A binder for the non-heme iron oxygenase ferredoxin subunit of a Candidatus Bathyarchaeota archaeon faced a mixed chemical problem. The site was built mostly from loops, in which acidic groups and backbone atoms seeking polar partners lay among aromatic, leucine and proline side chains suited to nonpolar contact.

Target sequence: MDAGVSLESGLIRVADTSEIAVGKTKKVTAGDIEVLVANVDGNFYALDSLCTHYGGDLSEGKLEGNILTCPIHGAKFDVTNGNVVSPPTEPLDRPEIENLPTYPLKIENHGIFIKIL

Starting binder sequence: SVEELERRFFRIMREFFDLLARAMAENEGDREYMRKLRTMYRKQAYVLRYYKRQIAPRPHTPEARRRYMRDAIRQARKNLEELERIIEEFRQ

Computed backbone of the complex, before any changes:
Amino acid sequence: MDAGVSLESGLIRVADTSEIAVGKTKKVTAGDIEVLVANVDGNFYALDSLCTHYGGDLSEGKLEGNILTCPIHGAKFDVTNGNVVSPPTEPLDRPEIENLPTYPLKIENHGIFIKIL
Amino acid sequence: SVEELERRFFRIMREFFDLLARAMAENEGDREYMRKLRTMYRKQAYVLRYYKRQIAPRPHTPEARRRYMRDAIRQARKNLEELERIIEEFRQ
């Protein structure tokens, strides 16, 4: 099996579970897109790598529990479902932003697979 | 003025998207390079979308609107500089 592509419908292997410690994230490539994979207490979640506010790189953000904070203006997202839990704190007028897109993820034999379709 | 800031913002946007379009046209075959360029498109598109949805149509005081415009300009310029670095690195 090709390490980057599963023969199952739309699954792409992006990492080994050992590459992402509990409480950490990793930006990975899945086909033509960049995806952020988060490990929350041994459960893995896949989200878009760009903050929906200004496109900040969320791989440079801070993950605390299941809450990911964008490093640019402090928007906070729940990585388990992509929902905004706190809008940006800057500028001071708290704008509405969209939830992060999420991707189905499967763990198989220590491999992390993401479905991008 | 707000109008001057908006003109500056759109000048940066025009420069960015013109440069991006040229870069993408020059090398459609390098998959990693194209992925980086596509990411830059998405980053700048988020800034533009924020302006269109949150800055331009809403009733802000002139002072608040100027603050938001300066922040949008800063991010748009940062993205332009990053795009320029990506292009330079590829050409080396």

The 92-residue minibinder met this surface with its second helix (including positions 31 to 54) and its third (including 67 to 78). All structures and outcomes described here were predicted by computation, and none was tested experimentally. Each step modified the template, meaning the best design up to that point.

## Step 1: Positions 31, 53 and 78

The substitutions were R to K at position 31, R to L at 53 and K to R at 78. Binder R31 and R53 had formed salt bridges with target D32 and E98, respectively, while K78 had no lasting partner. The calculation was essentially indifferent, and the template stayed. None of the new residues held a steady contact, suggesting that these bridges contributed little.

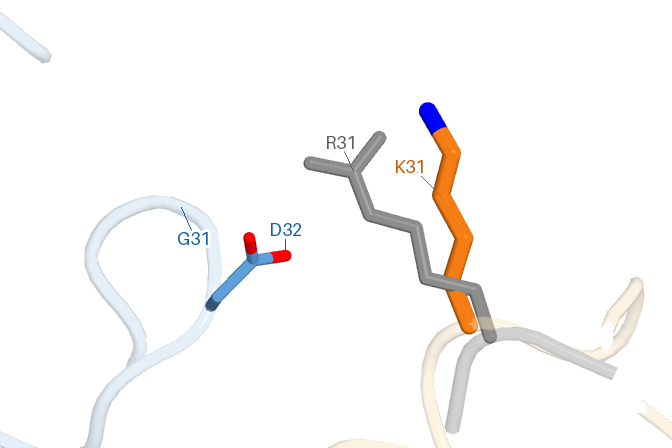
R to K at binder position 31 near target G31 and D32, with the old side chain gray, the new one orange and target residues blue. Only one of the repeated predictions is pictured each time, with dashes for its possible hydrogen bonds; only those that persist from model to model count as bonds in the text.

## Step 2: Position 43

Binder K43, which rested against target L50, was changed to R. Predicted affinity was about the same, and the substitution was not kept. Arginine preserved the packing and added a hydrogen bond to the backbone of target G55, without evident benefit.

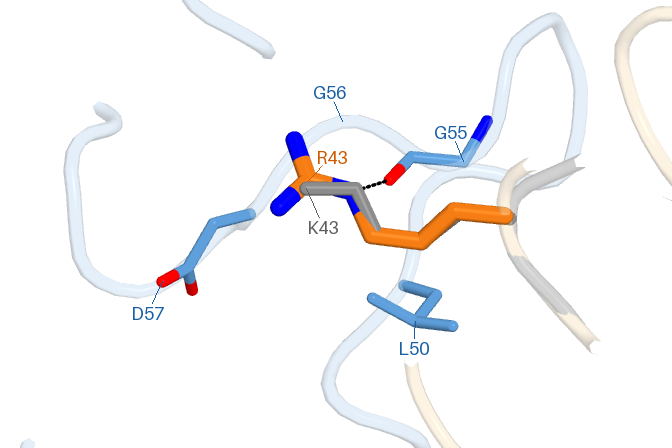
K to R at position 43, with target L50, G55, G56 and D57.

## Step 3: Positions 31, 49 and 75

This step combined R to Y at position 31, R to F at 49 and Q to R at 75. The original residues had paired with target D32, paired with E98 and packed against Y54, respectively. The calculation strongly disfavored the variant. It could not be placed reliably on the target, so no contacts were available to identify the cause.

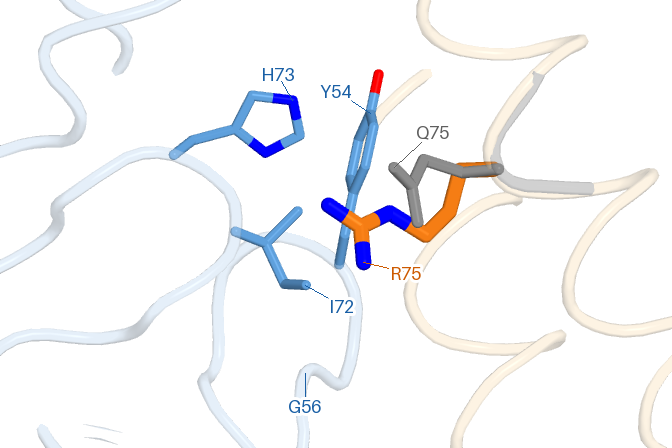
Q to R at position 75, overlaid on the earlier pose near target Y54, I72 and H73.

## Step 4: Position 31

Binder R31, the partner of target D32, became H. The score hardly moved, and the template was retained. Histidine made no persistent contact, although binder T39 gained a hydrogen bond to target E34. The bridge at position 31 again appeared dispensable.

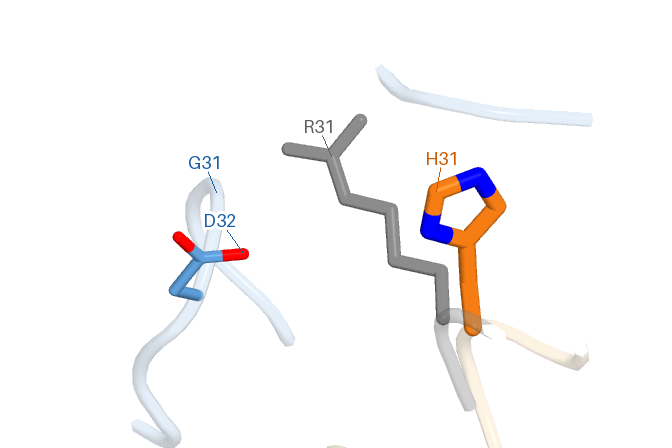
R to H at position 31, beside target G31 and D32.

## Step 5: Position 35

The substitution was R to V at position 35, where arginine had lain against target T29 and D32 and hydrogen-bonded to the G31 backbone. It was expected to enhance affinity and gave the new template.

Valine packed against target T29, D32 and E34. Binder T39 now touched and hydrogen-bonded to target E34, and binder R49 bonded to the target's T52 backbone, while binder Q54 lost its backbone bond to target E96. A compact, branched side chain probably let the helix settle better against the target's strands.

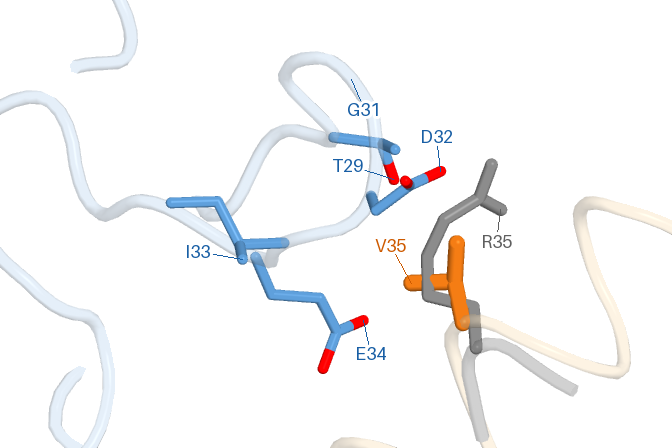
R to V at position 35, with target T29, G31, D32, I33 and E34.

## Step 6: Positions 47, 68 and 71

Here V to Y at position 47 accompanied Y to H at 68 and D to Y at 71. Binder V47 had grazed target Y54, Y68 had packed against P91 and L92, and D71 had hydrogen-bonded to Y54 and H73. The result was far inferior by the score. No dependable binding geometry emerged; two added rings may have crowded target Y54.

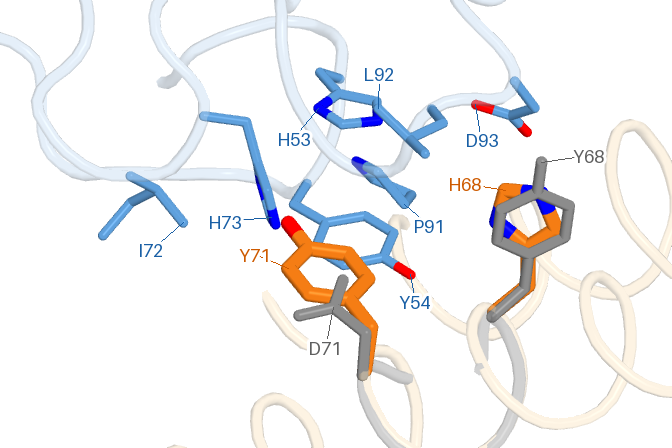
D to Y at position 71 and Y to H at 68, superimposed on the earlier pose near target Y54, H73, P91 and L92.

## Step 7: Positions 53, 72 and 75

The changes were R to K at position 53, A to F at 72 and Q to D at 75. Binder R53 had bridged to target E98, A72 had only brushed Y54, and Q75 had contacted Y54 and H73. The modelled interface deteriorated sharply.

Binder F72 and D75 packed against target Y54, but K53 found no partner. Binder D71 lost its hydrogen bonds, and R49 its backbone bond. The added bulk, or a carboxylate placed close to D71, may have disturbed that polar network.

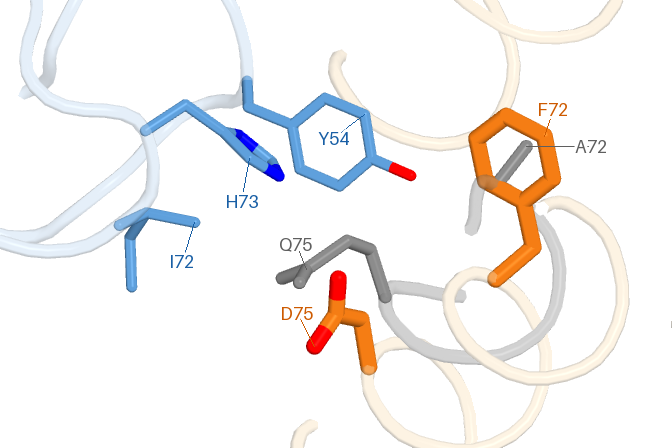
Q to D at position 75 and A to F at 72, with target Y54, I72 and H73.

## Step 8: Positions 38, 49 and 72

This variant carried R to N at position 38, R to K at 49 and A to Y at 72. Binder R38 had paired with target D32, R49 had engaged E98 and the T52 backbone, and A72 had scarcely reached Y54. The set was expected to reduce affinity.

Binder N38 bonded to the target's D32 backbone, K49 kept only the salt bridge, and Y72 lay against target Y54. Binder Y50 lost contact with that tyrosine, and D71 lost its bond to target H73. As in step 7, a ring at 72 possibly displaced its neighbors.

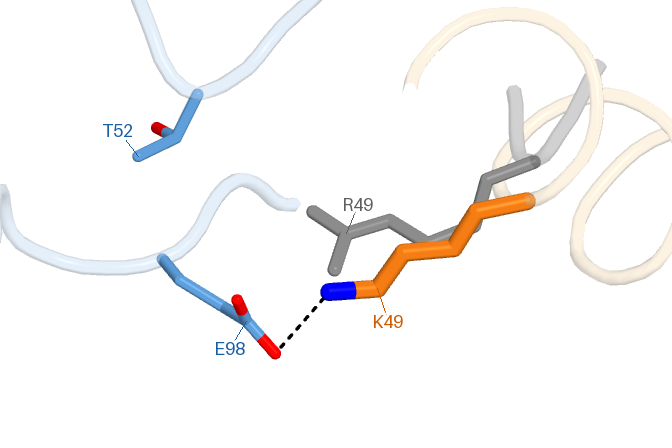
R to K at position 49, with target T52 and E98.

## Step 9: Positions 39, 46 and 68

T to I at position 39 was joined by Y to L at 46 and Y to H at 68. Binder T39 had bonded to target E34 and touched L50, Y46 had covered L50, T52, Y54 and G55, and Y68 had met P91 and L92. The combination was computed to be highly unfavorable. Its placement was uncertain, and the lost hydroxyl at 39, smaller side chain at 46 and polar ring at 68 were all plausible causes.

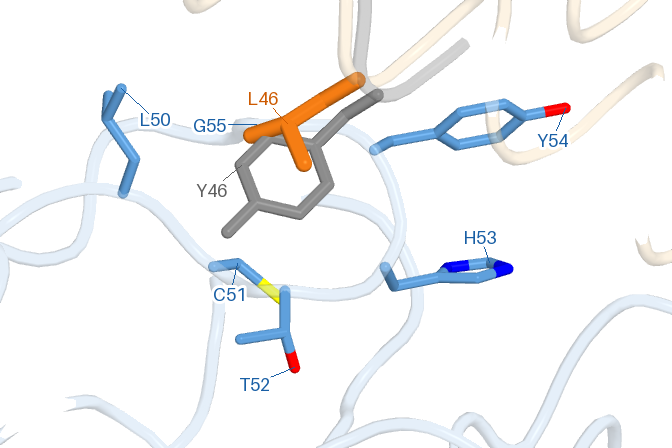
Y to L at position 46, with the target loop from L50 to G55.

## Step 10: Positions 46, 47 and 67

The substitutions were Y to H at position 46, V to F at 47 and R to L at 67. Binder Y46 had spanned the target's L50–G55 loop, V47 had lightly touched Y54, and R67 had been unengaged. The calculation disfavored them.

Binder H46 bonded to the backbone of target T52 and H53 but packed only against T52. Binder F47 reached target Y54, and L67 reached L92. These gains perhaps could not offset the reduced coverage of the loop and the loss of binder R49's backbone bond.

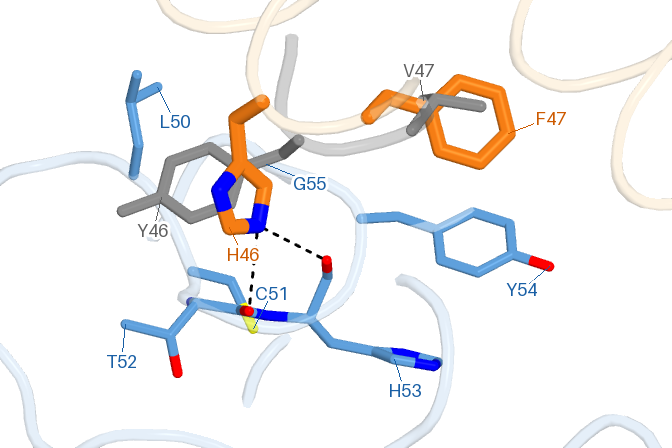
Y to H at position 46 and V to F at 47, with target L50 through G55.

## Step 11: Positions 46, 49 and 67

Y to F at position 46 came with R to S at 49 and R to K at 67. Binder Y46 had lain across the same loop, R49 had held target T52 and E98, and R67 had lacked a partner. The modelled interface deteriorated. Phenylalanine reproduced the tyrosine's packing, whereas S49 and K67 made no stable contact. Shortening residue 49 was a likely cause, though the missing hydroxyl at 46 could also have mattered.

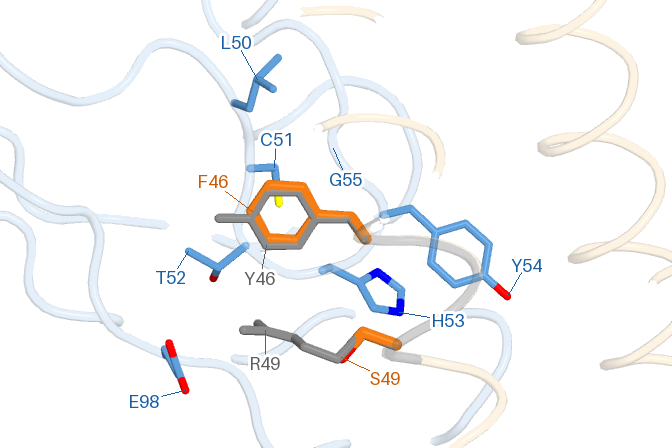
Y to F at position 46 and R to S at 49, with target L50 through G55 and E98.

## Step 12: Positions 46, 71 and 75

This step introduced Y to H at position 46, D to Y at 71 and Q to M at 75. Binder Y46 had covered the target loop, while D71 and Q75 had both engaged target Y54 and H73. The variant was inferior by the score.

Histidine kept the loop contacts this time. Binder Y71 packed against target Y54 and H73 but hydrogen-bonded only to H73, and M75 touched only Y54. Binder R31, T39 and R49 also lost contacts, suggesting a small shift of the helix.

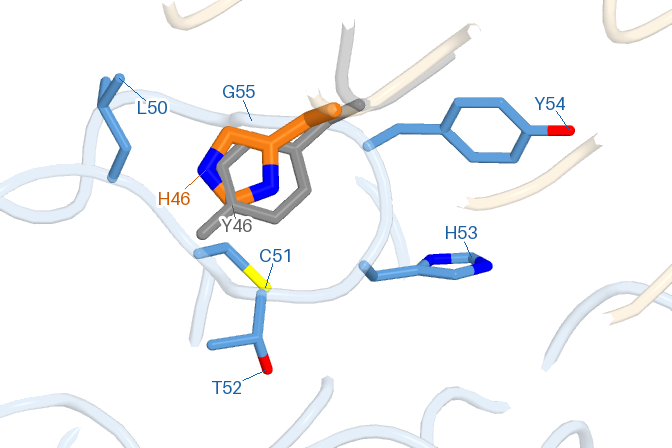
Y to H at position 46, with target L50 through G55.

## Step 13: Isoleucine at position 68

Binder Y68, packed against target P91 and L92, became I. The change was computed to be roughly neutral and was not adopted. Isoleucine kept both contacts, implying that a ring was unnecessary, while binder R38 lost its bridge to target D32.

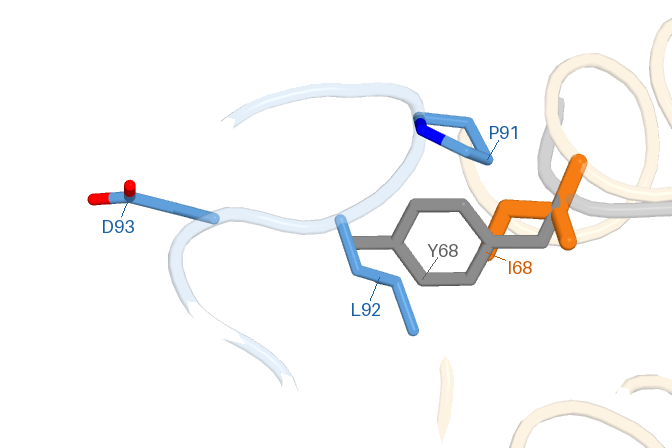
Y to I at position 68, with target P91, L92 and D93.

## Step 14: Phenylalanine at position 68

The same tyrosine, with its contacts to target P91 and L92, was changed to F. Expected affinity was little altered, so the template stood. Phenylalanine touched only L92, and binder R31 and R38 both lost their bridges to target D32. Neither those bridges nor the tyrosine hydroxyl seemed essential.

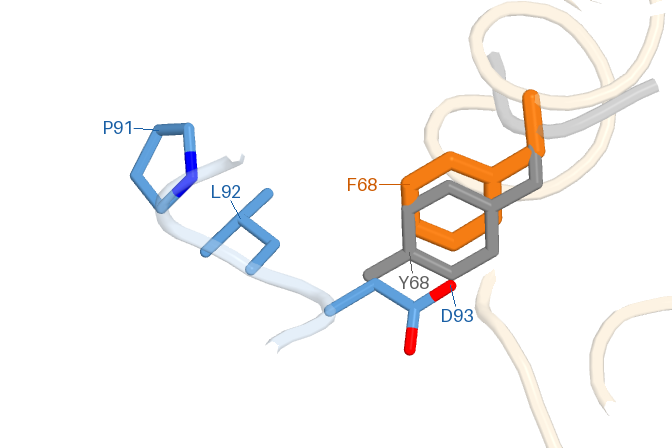
Y to F at position 68, with target P91, L92 and D93.

## Step 15: Positions 43, 50 and 68

The substitutions were K to R at position 43, Y to F at 50 and Y to L at 68. Binder K43 had touched target L50, Y50 had packed against H53, Y54 and P91, and Y68 against P91 and L92. The modelled interface improved, and all three passed into the template.

Binder R43 added a bond to the target's G55 backbone, F50 packed against target H53, Y54, L92 and P95, and L68 preserved the tyrosine's contacts. Binder R67 gained a bond to the target's P91 backbone, while R38 lost its bridge. More nonpolar side chains probably suited the proline and leucine patch. No single substitution could be credited, although R43 alone had been neutral on the earlier template.

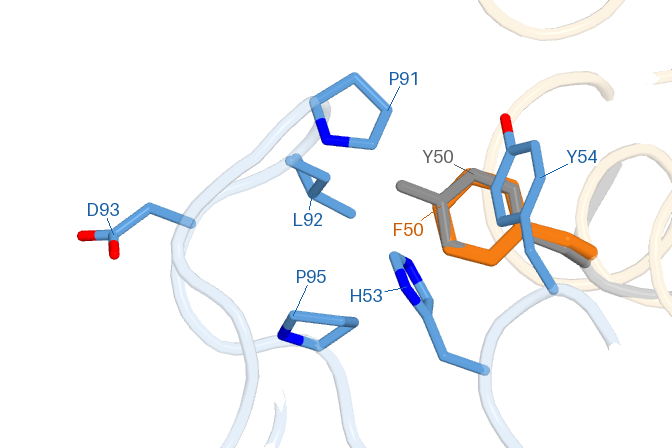
Y to F at position 50, with target H53, Y54, P91, L92 and P95.

## Step 16: Position 39

Binder T39, which hydrogen-bonded to target E34 and packed against E34 and L50, became H. The calculation strongly disfavored this substitution, and threonine stayed. Histidine retained the packing but lost the hydrogen bond. The position apparently called for a small hydroxyl-bearing residue, consistent with the poor outcome of the variant containing I39.

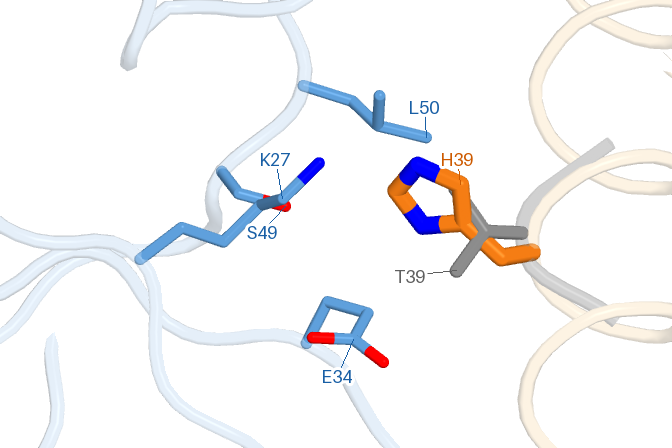
T to H at position 39, with target K27, E34, S49 and L50.

## The resulting design

The best design came from step 15 and differed from the start by V35, R43, F50 and L68. It was far superior to the start by the score, and its interface was predicted with confidence.

Final binder sequence: SVEELERRFFRIMREFFDLLARAMAENEGDREYMVKLRTMYRRQAYVLRFYKRQIAPRPHTPEARRRLMRDAIRQARKNLEELERIIEEFRQ

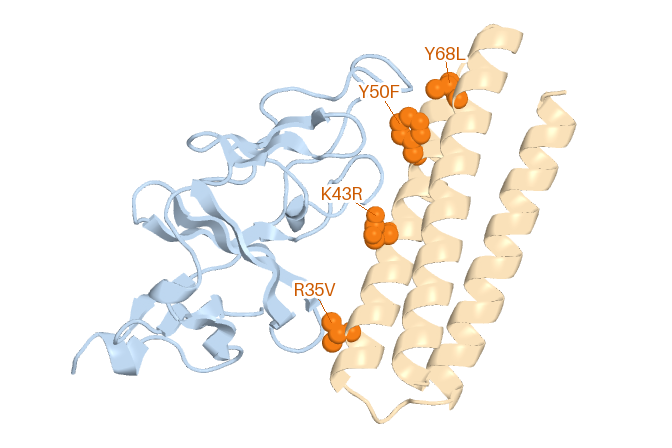
The final complex, with the target pale blue, the binder pale orange and the substituted side chains as orange spheres.

The predictions favored a compact valine at binder position 35 against target T29, D32 and E34, and threonine at 39 to hydrogen-bond with E34. These preferences rested on single substitutions. Combined changes supported tyrosine at 46 across the target's L50–G55 loop, arginine at 49 toward E98, aspartate at 71 toward Y54 and H73, and nonpolar residues at 50 and 68 against the P91–P95 stretch. Binder R42 paired with target D48 but was never varied, and the salt bridges from 31, 38 and 53 appeared optional.

The calculations argued against histidine at binder position 39 and, less directly, against histidine at 68, replacing Y46, R49 or Q75, and adding rings at 47, 71 or 72 around target Y54.